Nanobody variants against SH3 domain-binding glutamic acid-rich-like protein

The target is the metazoan SH3 domain-binding glutamic acid-rich-like protein: MSEIRVYYSSVSGCLKTKKQQQHILMVLDGRKIVHTDVDVTQDPENKDKMRRIACNDAALPPQICNGDQYCGDYEGFLNAVEEEKLTEFLKL

The starting binder is a nanobody, numbered sequentially along its chain: QLQLVESGGGLVQAGGSLRLSCTASGSVDLMGWFRQGPGKEREFVAYIFVDDGETYYADSVKGRFTISRDNAKNTLYLQMNSLKSEDTAVYYCAALNYSVSRRPVWGKGTRVTVSS

Computed backbone of the complex, before any changes:
Amino acid sequence: MSEIRVYYSSVSGCLKTKKQQQHILMVLDGRKIVHTDVDVTQDPENKDKMRRIACNDAALPPQICNGDQYCGDYEGFLNAVEEEKLTEFLKL
Amino acid sequence: QLQLVESGGGLVQAGGSLRLSCTASGSVDLMGWFRQGPGKEREFVAYIFVDDGETYYADSVKGRFTISRDNAKNTLYLQMNSLKSEDTAVYYCAALNYSVSRRPVWGKGTRVTVSS
Repeated sequence: MSEIRVYYSSVSGCLKTKKQQQHILMVLDGRKIVHTDVDVTQDPENKDKMRRIACNDAALPPQICNGDQYCGDYEGFLNAVEEEKLTEFLKL
Repeated sequence: QLQLVESGGGLVQAGGSLRLSCTASGSVDLMGWFRQGPGKEREFVAYIFVDDGETYYADSVKGRFTISRDNAKNTLYLQMNSLKSEDTAVYYCAALNYSVSRRPVWGKGTRVTVSS
């Protein structure tokens, strides 16, 4: 059972962040990867959890994890998609 | 409701070319192609963002496939050159309008068969 979570921001004013989140959603759905989307703007604890898992006090969405394991940010995701190594990236 | 209609699939010899088309019935932010080969999971092929035309490709198709879009016709294209037997798959068009839904809409697919 996968515990993939995507931390995202529903109210980002940054077009770059919106595009990154859209890209992640399209790929995960297309690969039929079950995941939970966690909105960091709905609860400050969600942003805190994202930063703790990433081990980075300055981390910004989007961030991807599998349970308690950090998978990476958008750059890591993009590289994995392009290299066709998404399963390894998601630690599935 | 957003609908996607693919066309352009067929039988082609290795080394040949095909162009796939996908027409969307409404506004979209991101369009792309996935494919599912025999006995394989559906995999990413290419994306294009509608607003600025930025594109992304799987490594397996870089240099051989080109994604593009005709804004006036709301139509996505995939130009596939130097086709290989491993490109044999059902090709699915996908589109996302994030302001409407976080779930992509999928076409029914168009079959591409590359013979050796």

Every structure and binding outcome here is a computed prediction, and nothing has been measured.

Would phenylalanine in place of Tyr47 likely compromise the binder's hold on the target? Unlikely; the hold is predicted to tighten, and this variant becomes the parent, the design on which further substitutions are made. Both rings lie against the target's helical residues His23, Met26 and Val27. Removing the hydroxyl costs a hydrogen bond to the backbone of Val27, which suggests that a nonpolar ring suits this largely greasy patch well enough to outweigh the bond.

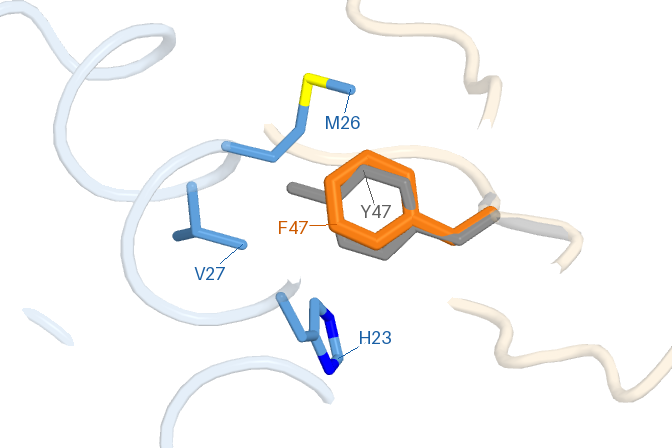
Phenylalanine (orange) in place of binder Tyr47 (gray), with target His23, Met26 and Val27 in blue. The close-ups each come from a single predicted structure, whose polar contacts are dashed; the text follows the consensus of the predictions, so the two can differ.

True or false: tryptophan in place of Phe49 makes the nanobody a weaker binder. False; its predicted binding barely shifts, and the parent stays. Phenylalanine touches only target Lys19, while tryptophan also reaches His23 and hydrogen bonds to Gln22. Nearby, binder Glu54 gains a salt bridge to Lys19 as binder Asp51 loses one, so gains and losses may cancel.

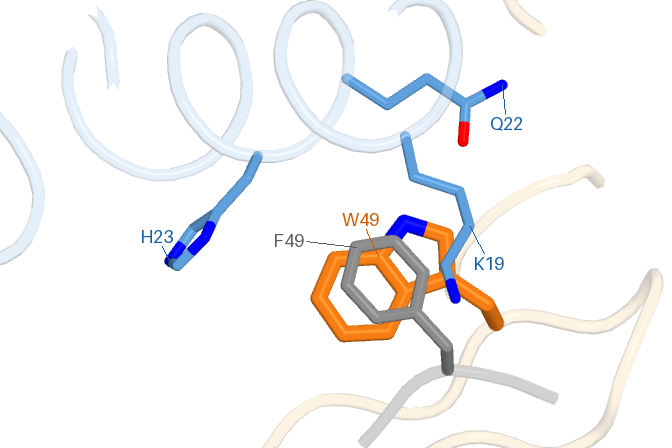
Tryptophan in place of binder Phe49, with target Lys19, Gln22 and His23.

Could phenylalanine in place of the binder's Tyr56 weaken the interaction? Unlikely; it is expected to stay similar, so Tyr56 is kept. Either ring rests on target His23 and Leu78, and the hydroxyl appears to add little.

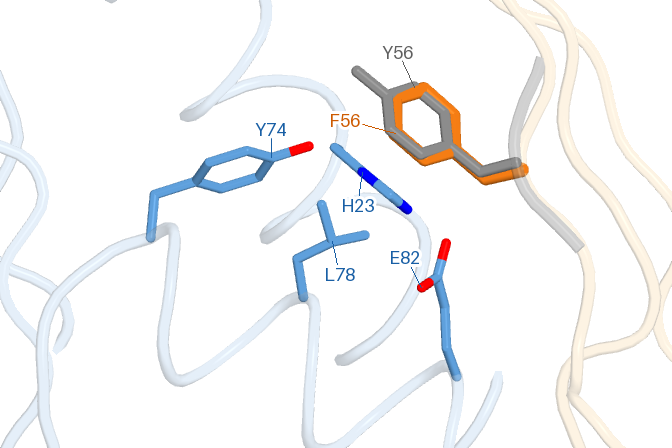
Phenylalanine in place of binder Tyr56, with target His23, Tyr74, Leu78 and Glu82.

Would histidine in place of Arg103 likely compromise the binder's hold? Unlikely; the modelled hold stays about the same, and the parent is unchanged. In this parent the arginine only grazes target Asp29, and histidine finds no lasting partner, so there seems to be little to lose.

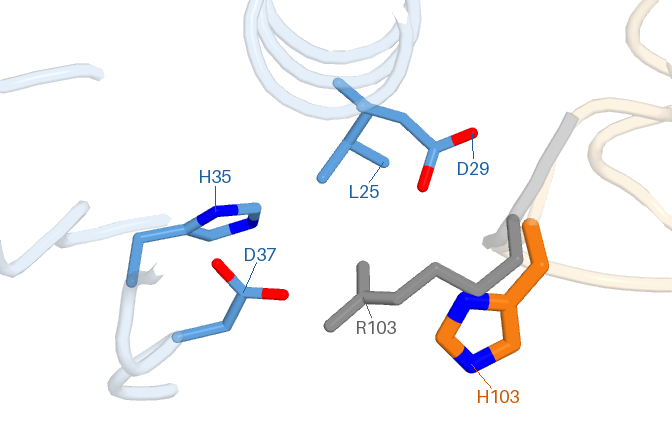
Histidine in place of binder Arg103, with target Leu25, Asp29, His35 and Asp37.

True or false: arginine in place of Phe49, together with valine in place of Leu96, makes the nanobody a weaker binder. True; it is predicted to be far weaker, and neither substitution is kept. Arginine still lies against target Lys19 and adds a hydrogen bond to Gln22, but it sets one positive charge beside another. The shorter valine gives up leucine's contact with target Gln22 and only brushes Met26. Binder Leu30 also loses Gln22, and binder Ala94 loses Met26. Charge repulsion, looser packing or both could be responsible.

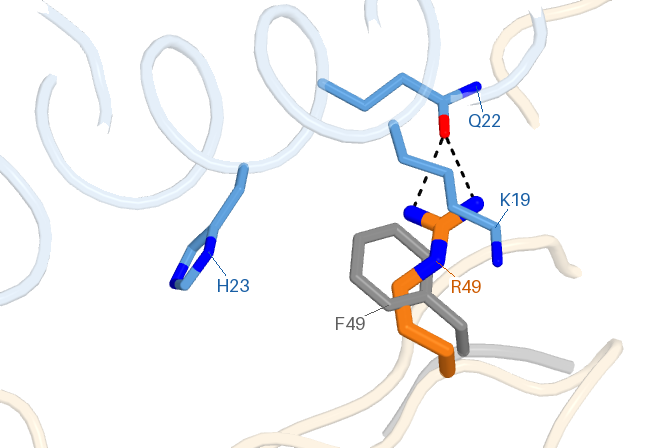
Arginine in place of binder Phe49, with target Lys19, Gln22 and His23.

Could leucine in place of the binder's Pro104 weaken the interaction? Yes, the computed interaction weakens, and proline stays. Leucine keeps proline's contacts with target Met26 and Asp29 and adds a backbone hydrogen bond to the latter. However, binder Phe34, Arg42 and Ala58 lose their packing against target Val27, Gly30 and Glu84, respectively. Proline's rigidity may help seat the rest of the binder.

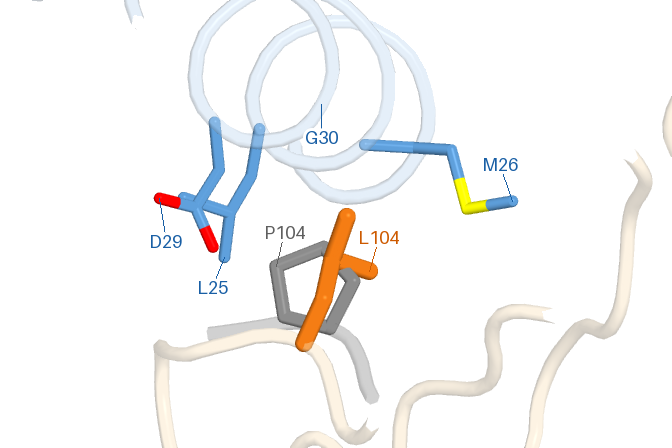
Leucine in place of binder Pro104, with target Leu25, Met26, Asp29 and Gly30.

Would phenylalanine in place of Tyr98 likely compromise the binder's hold? Yes, the predicted hold loosens, and the parent stands. The new ring keeps tyrosine's contacts with target Gln22 and Leu25 and adds Tyr8, so the local contacts do not explain the decline. The cost may lie elsewhere, as binder Ala58 no longer rests against target Glu84, nor binder Arg102 against target Asp37.

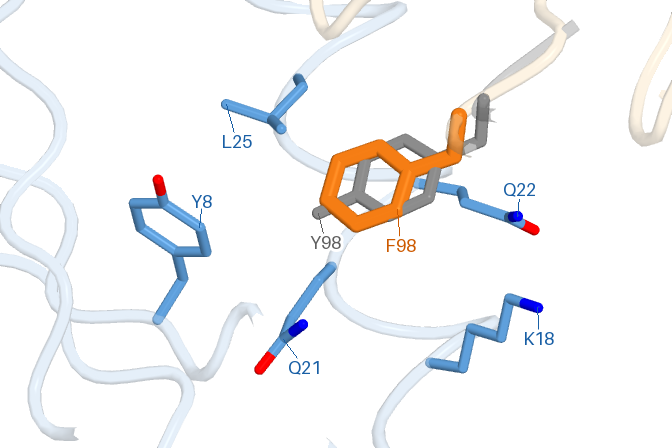
Phenylalanine in place of binder Tyr98, with target Tyr8, Lys18, Gln21, Gln22 and Leu25.

True or false: tyrosine in place of Phe47, with phenylalanine in place of Tyr98, makes the nanobody a weaker binder. True; its predicted binding is much weaker, and the variant is set aside. Phe98 again adds target Tyr8 to its contacts. Tyr47 hydrogen bonds to target His23 and Tyr74 but leaves Met26 and Val27, which Phe47 covers. The drop is larger than with Phe98 alone, which supports a preference for the nonpolar ring at position 47.

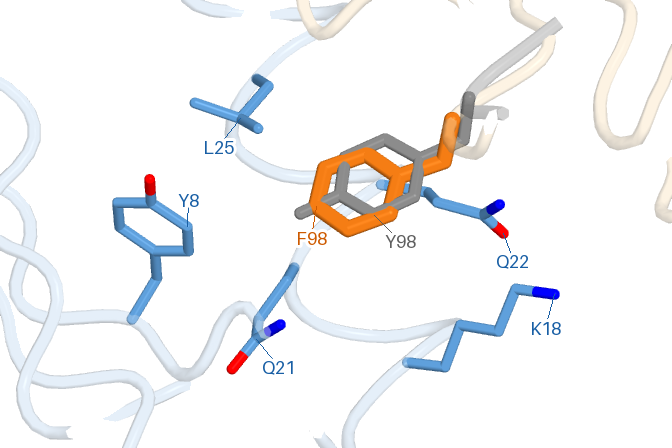
Phenylalanine in place of binder Tyr98, shown near target Tyr8, Gln22 and Leu25.

Could phenylalanine in place of both Tyr98 and Ser99 of the binder weaken the interaction? Yes, it is predicted to weaken, so the parent remains. Phe98 meets target Tyr8, Gln22 and Leu25 as before, and Phe99 reaches target Lys18, where serine has no stable contact. That extra contact evidently does not make up for phenylalanine at position 98.

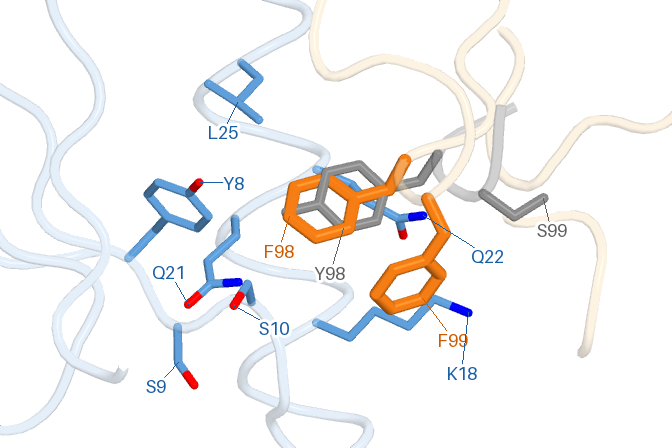
Phenylalanines in place of binder Tyr98 and Ser99, with target Tyr8, Lys18, Gln22 and Leu25.

Would aspartate in place of Glu54, with methionine in place of Tyr98, likely compromise the binder's hold? Unlikely; the modelled hold tightens, and this variant becomes the parent. Glutamate only skims target Lys19, whereas the shorter aspartate forms a salt bridge with it. Methionine keeps target Gln22 and Leu25 and adds Tyr8 and Gln21, perhaps because a flexible chain follows the helix more closely than a ring can. Binder Asp51 also gains contact with target Leu15 and a salt bridge to Lys18. Since the substitutions arrive together, neither can take the credit alone.

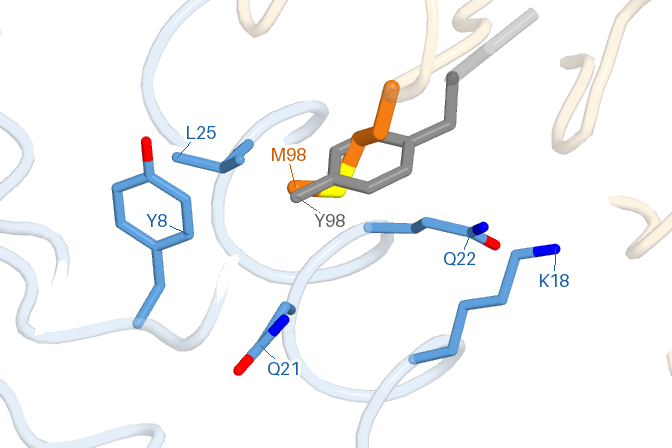
Methionine in place of binder Tyr98, with target Tyr8, Lys18, Gln21, Gln22 and Leu25.

True or false: isoleucine in place of Leu30, with phenylalanine in place of Met98, makes the nanobody a weaker binder. True; computed binding falls sharply, and both substitutions are dropped. Leucine spans target Gln22 and Met26, but isoleucine reaches only Met26. Phenylalanine keeps target Tyr8, Gln22 and Leu25 but misses Gln21. Both changes thin the packing along the target helix, and either could contribute.

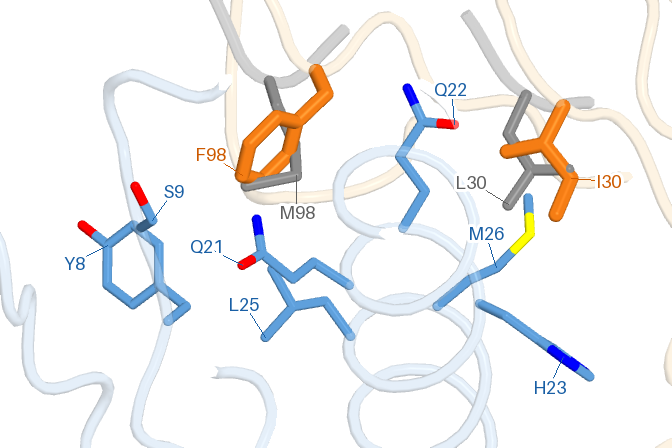
Isoleucine in place of binder Leu30 and phenylalanine in place of binder Met98, with target Tyr8, Gln21, Gln22, Leu25 and Met26.

Could isoleucine in place of the binder's Leu96 weaken the interaction? Yes, it is predicted to weaken greatly, and leucine stays. Isoleucine retains target Gln22 and even adds Met26, but binder Arg42 loses its hydrogen bond to the backbone of target Gly30, and binder Asp51 parts from target Leu15 and Lys18. Like the valine tried earlier, isoleucine branches next to the backbone, a shape that may shift how the binder sits.

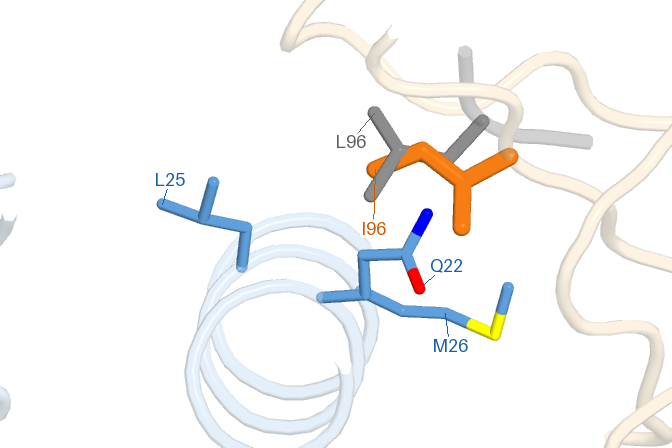
Isoleucine in place of binder Leu96, with target Gln22, Leu25 and Met26.

Would tyrosine in place of Arg103 likely compromise the binder's hold? Yes, the predicted hold is far weaker, and arginine is retained. In the current parent, Arg103 lies against target His35, hydrogen bonds to its backbone and side chain, and forms a salt bridge with target Asp37. Tyrosine makes no lasting contact. Histidine was tolerated when the arginine was hardly engaged, so the cost of replacing this residue probably depends on what it does in each parent.

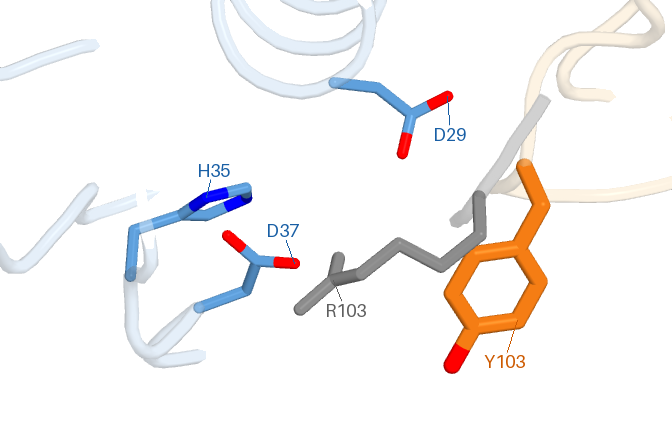
Tyrosine in place of binder Arg103, with target Asp29, His35 and Asp37.

True or false: threonine in place of Arg102 makes the nanobody a weaker binder. False; it is predicted to bind more strongly and becomes the parent. Arginine offers a hydrogen bond to target Tyr8 and a salt bridge to Asp37. Threonine gives these up but still touches both residues, hydrogen bonds to Asp37 and adds contact with target Leu25. Its compact pairing of a hydroxyl and a methyl group may suit a spot where acidic and greasy side chains meet.

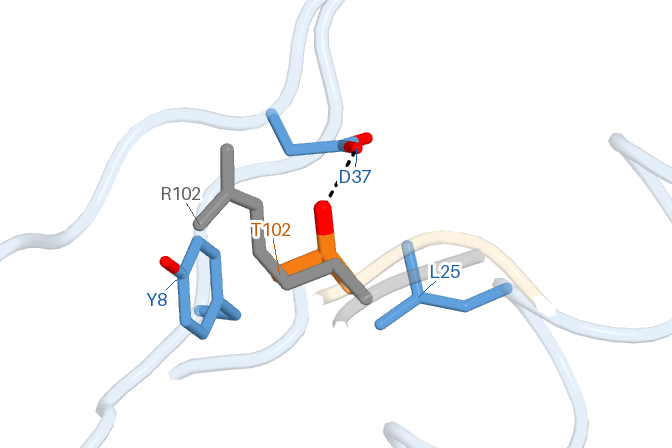
Threonine in place of binder Arg102, with target Tyr8, Leu25 and Asp37.

Could aspartate in place of the binder's Phe49 weaken the interaction? Yes, the modelled interaction weakens, and phenylalanine stays. Aspartate touches target Lys19, as the ring does, but forms no salt bridge despite its opposite charge. Binder Asp52 and Asp54 already pair with that lysine in the parent, so a ring against its hydrocarbon stem may be worth more than another acid.

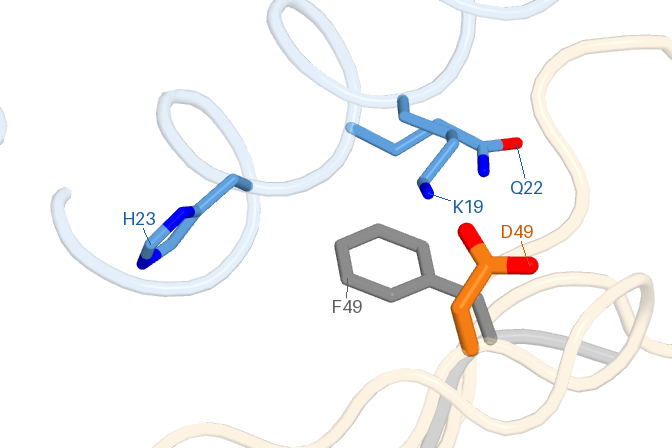
Aspartate in place of binder Phe49, with target Lys19, Gln22 and His23.

Would tyrosine in place of Phe47, with tryptophan in place of Phe49, likely compromise the binder's hold? Yes, the hold is expected to loosen, and the parent is kept. Tyrosine covers target His23, Met26 and Val27 just as phenylalanine does. Tryptophan keeps target Lys19, hydrogen bonds to its backbone and adds His23. These contacts do not explain the loss, though the earlier variants point toward the hydroxyl at position 47, since tryptophan alone made little difference.

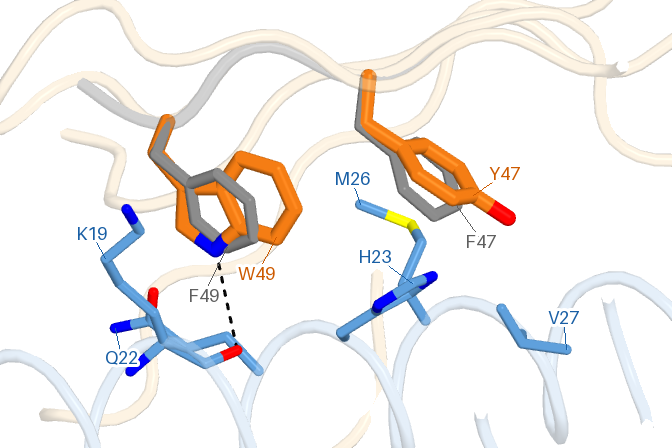
Tyrosine in place of binder Phe47 and tryptophan in place of binder Phe49, with target Lys19, Gln22, His23, Met26 and Val27.

The best design overall carries Phe47, Asp54, Met98 and Thr102, and is predicted to bind far better than the starting nanobody, with a confidently modelled interface.

Its sequence is: QLQLVESGGGLVQAGGSLRLSCTASGSVDLMGWFRQGPGKEREFVAFIFVDDGDTYYADSVKGRFTISRDNAKNTLYLQMNSLKSEDTAVYYCAALNMSVSTRPVWGKGTRVTVSS

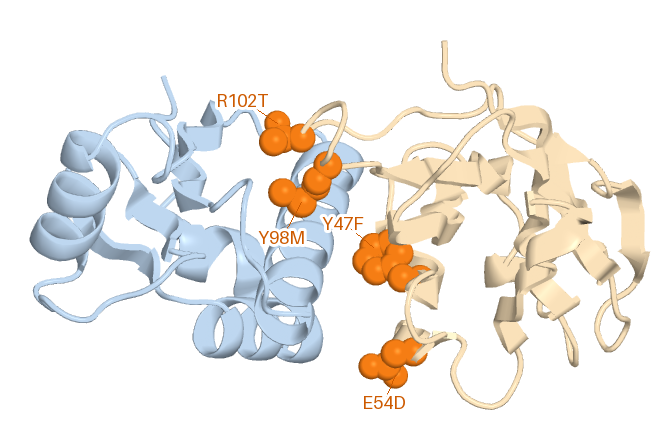
The whole final complex, with the target in pale blue, the binder in pale orange and the side chains that differ from the start as orange spheres.

The predictions favor a binder that covers the target helix from Lys19 to Gly30 with mostly nonpolar side chains of particular shapes. Binder Phe47, Leu30, Phe34, Ala94 and Pro104 gather around target Met26, binder Leu96 meets target Gln22, and a flexible methionine at binder position 98 spans target Tyr8, Gln21, Gln22 and Leu25. Aromatic rings suit binder positions 49 and 56 with some latitude, as tryptophan is tolerated at the first and phenylalanine at the second.

Around that core, the predictions favor well-placed polar partners. Binder Asp52 and Asp54 pair with target Lys19, a small threonine at binder position 102 meets target Asp37, binder Arg103 engages target His35 and Asp37, and binder Trp106 hydrogen bonds to target Asp29. On the binder, they disfavor tyrosine at 47, aspartate at 49, isoleucine at 96, phenylalanine at 98, leucine at 104 and tyrosine in place of an engaged Arg103. Arginine at 49, valine at 96 and isoleucine at 30 also deserve caution, although each appears only alongside another substitution.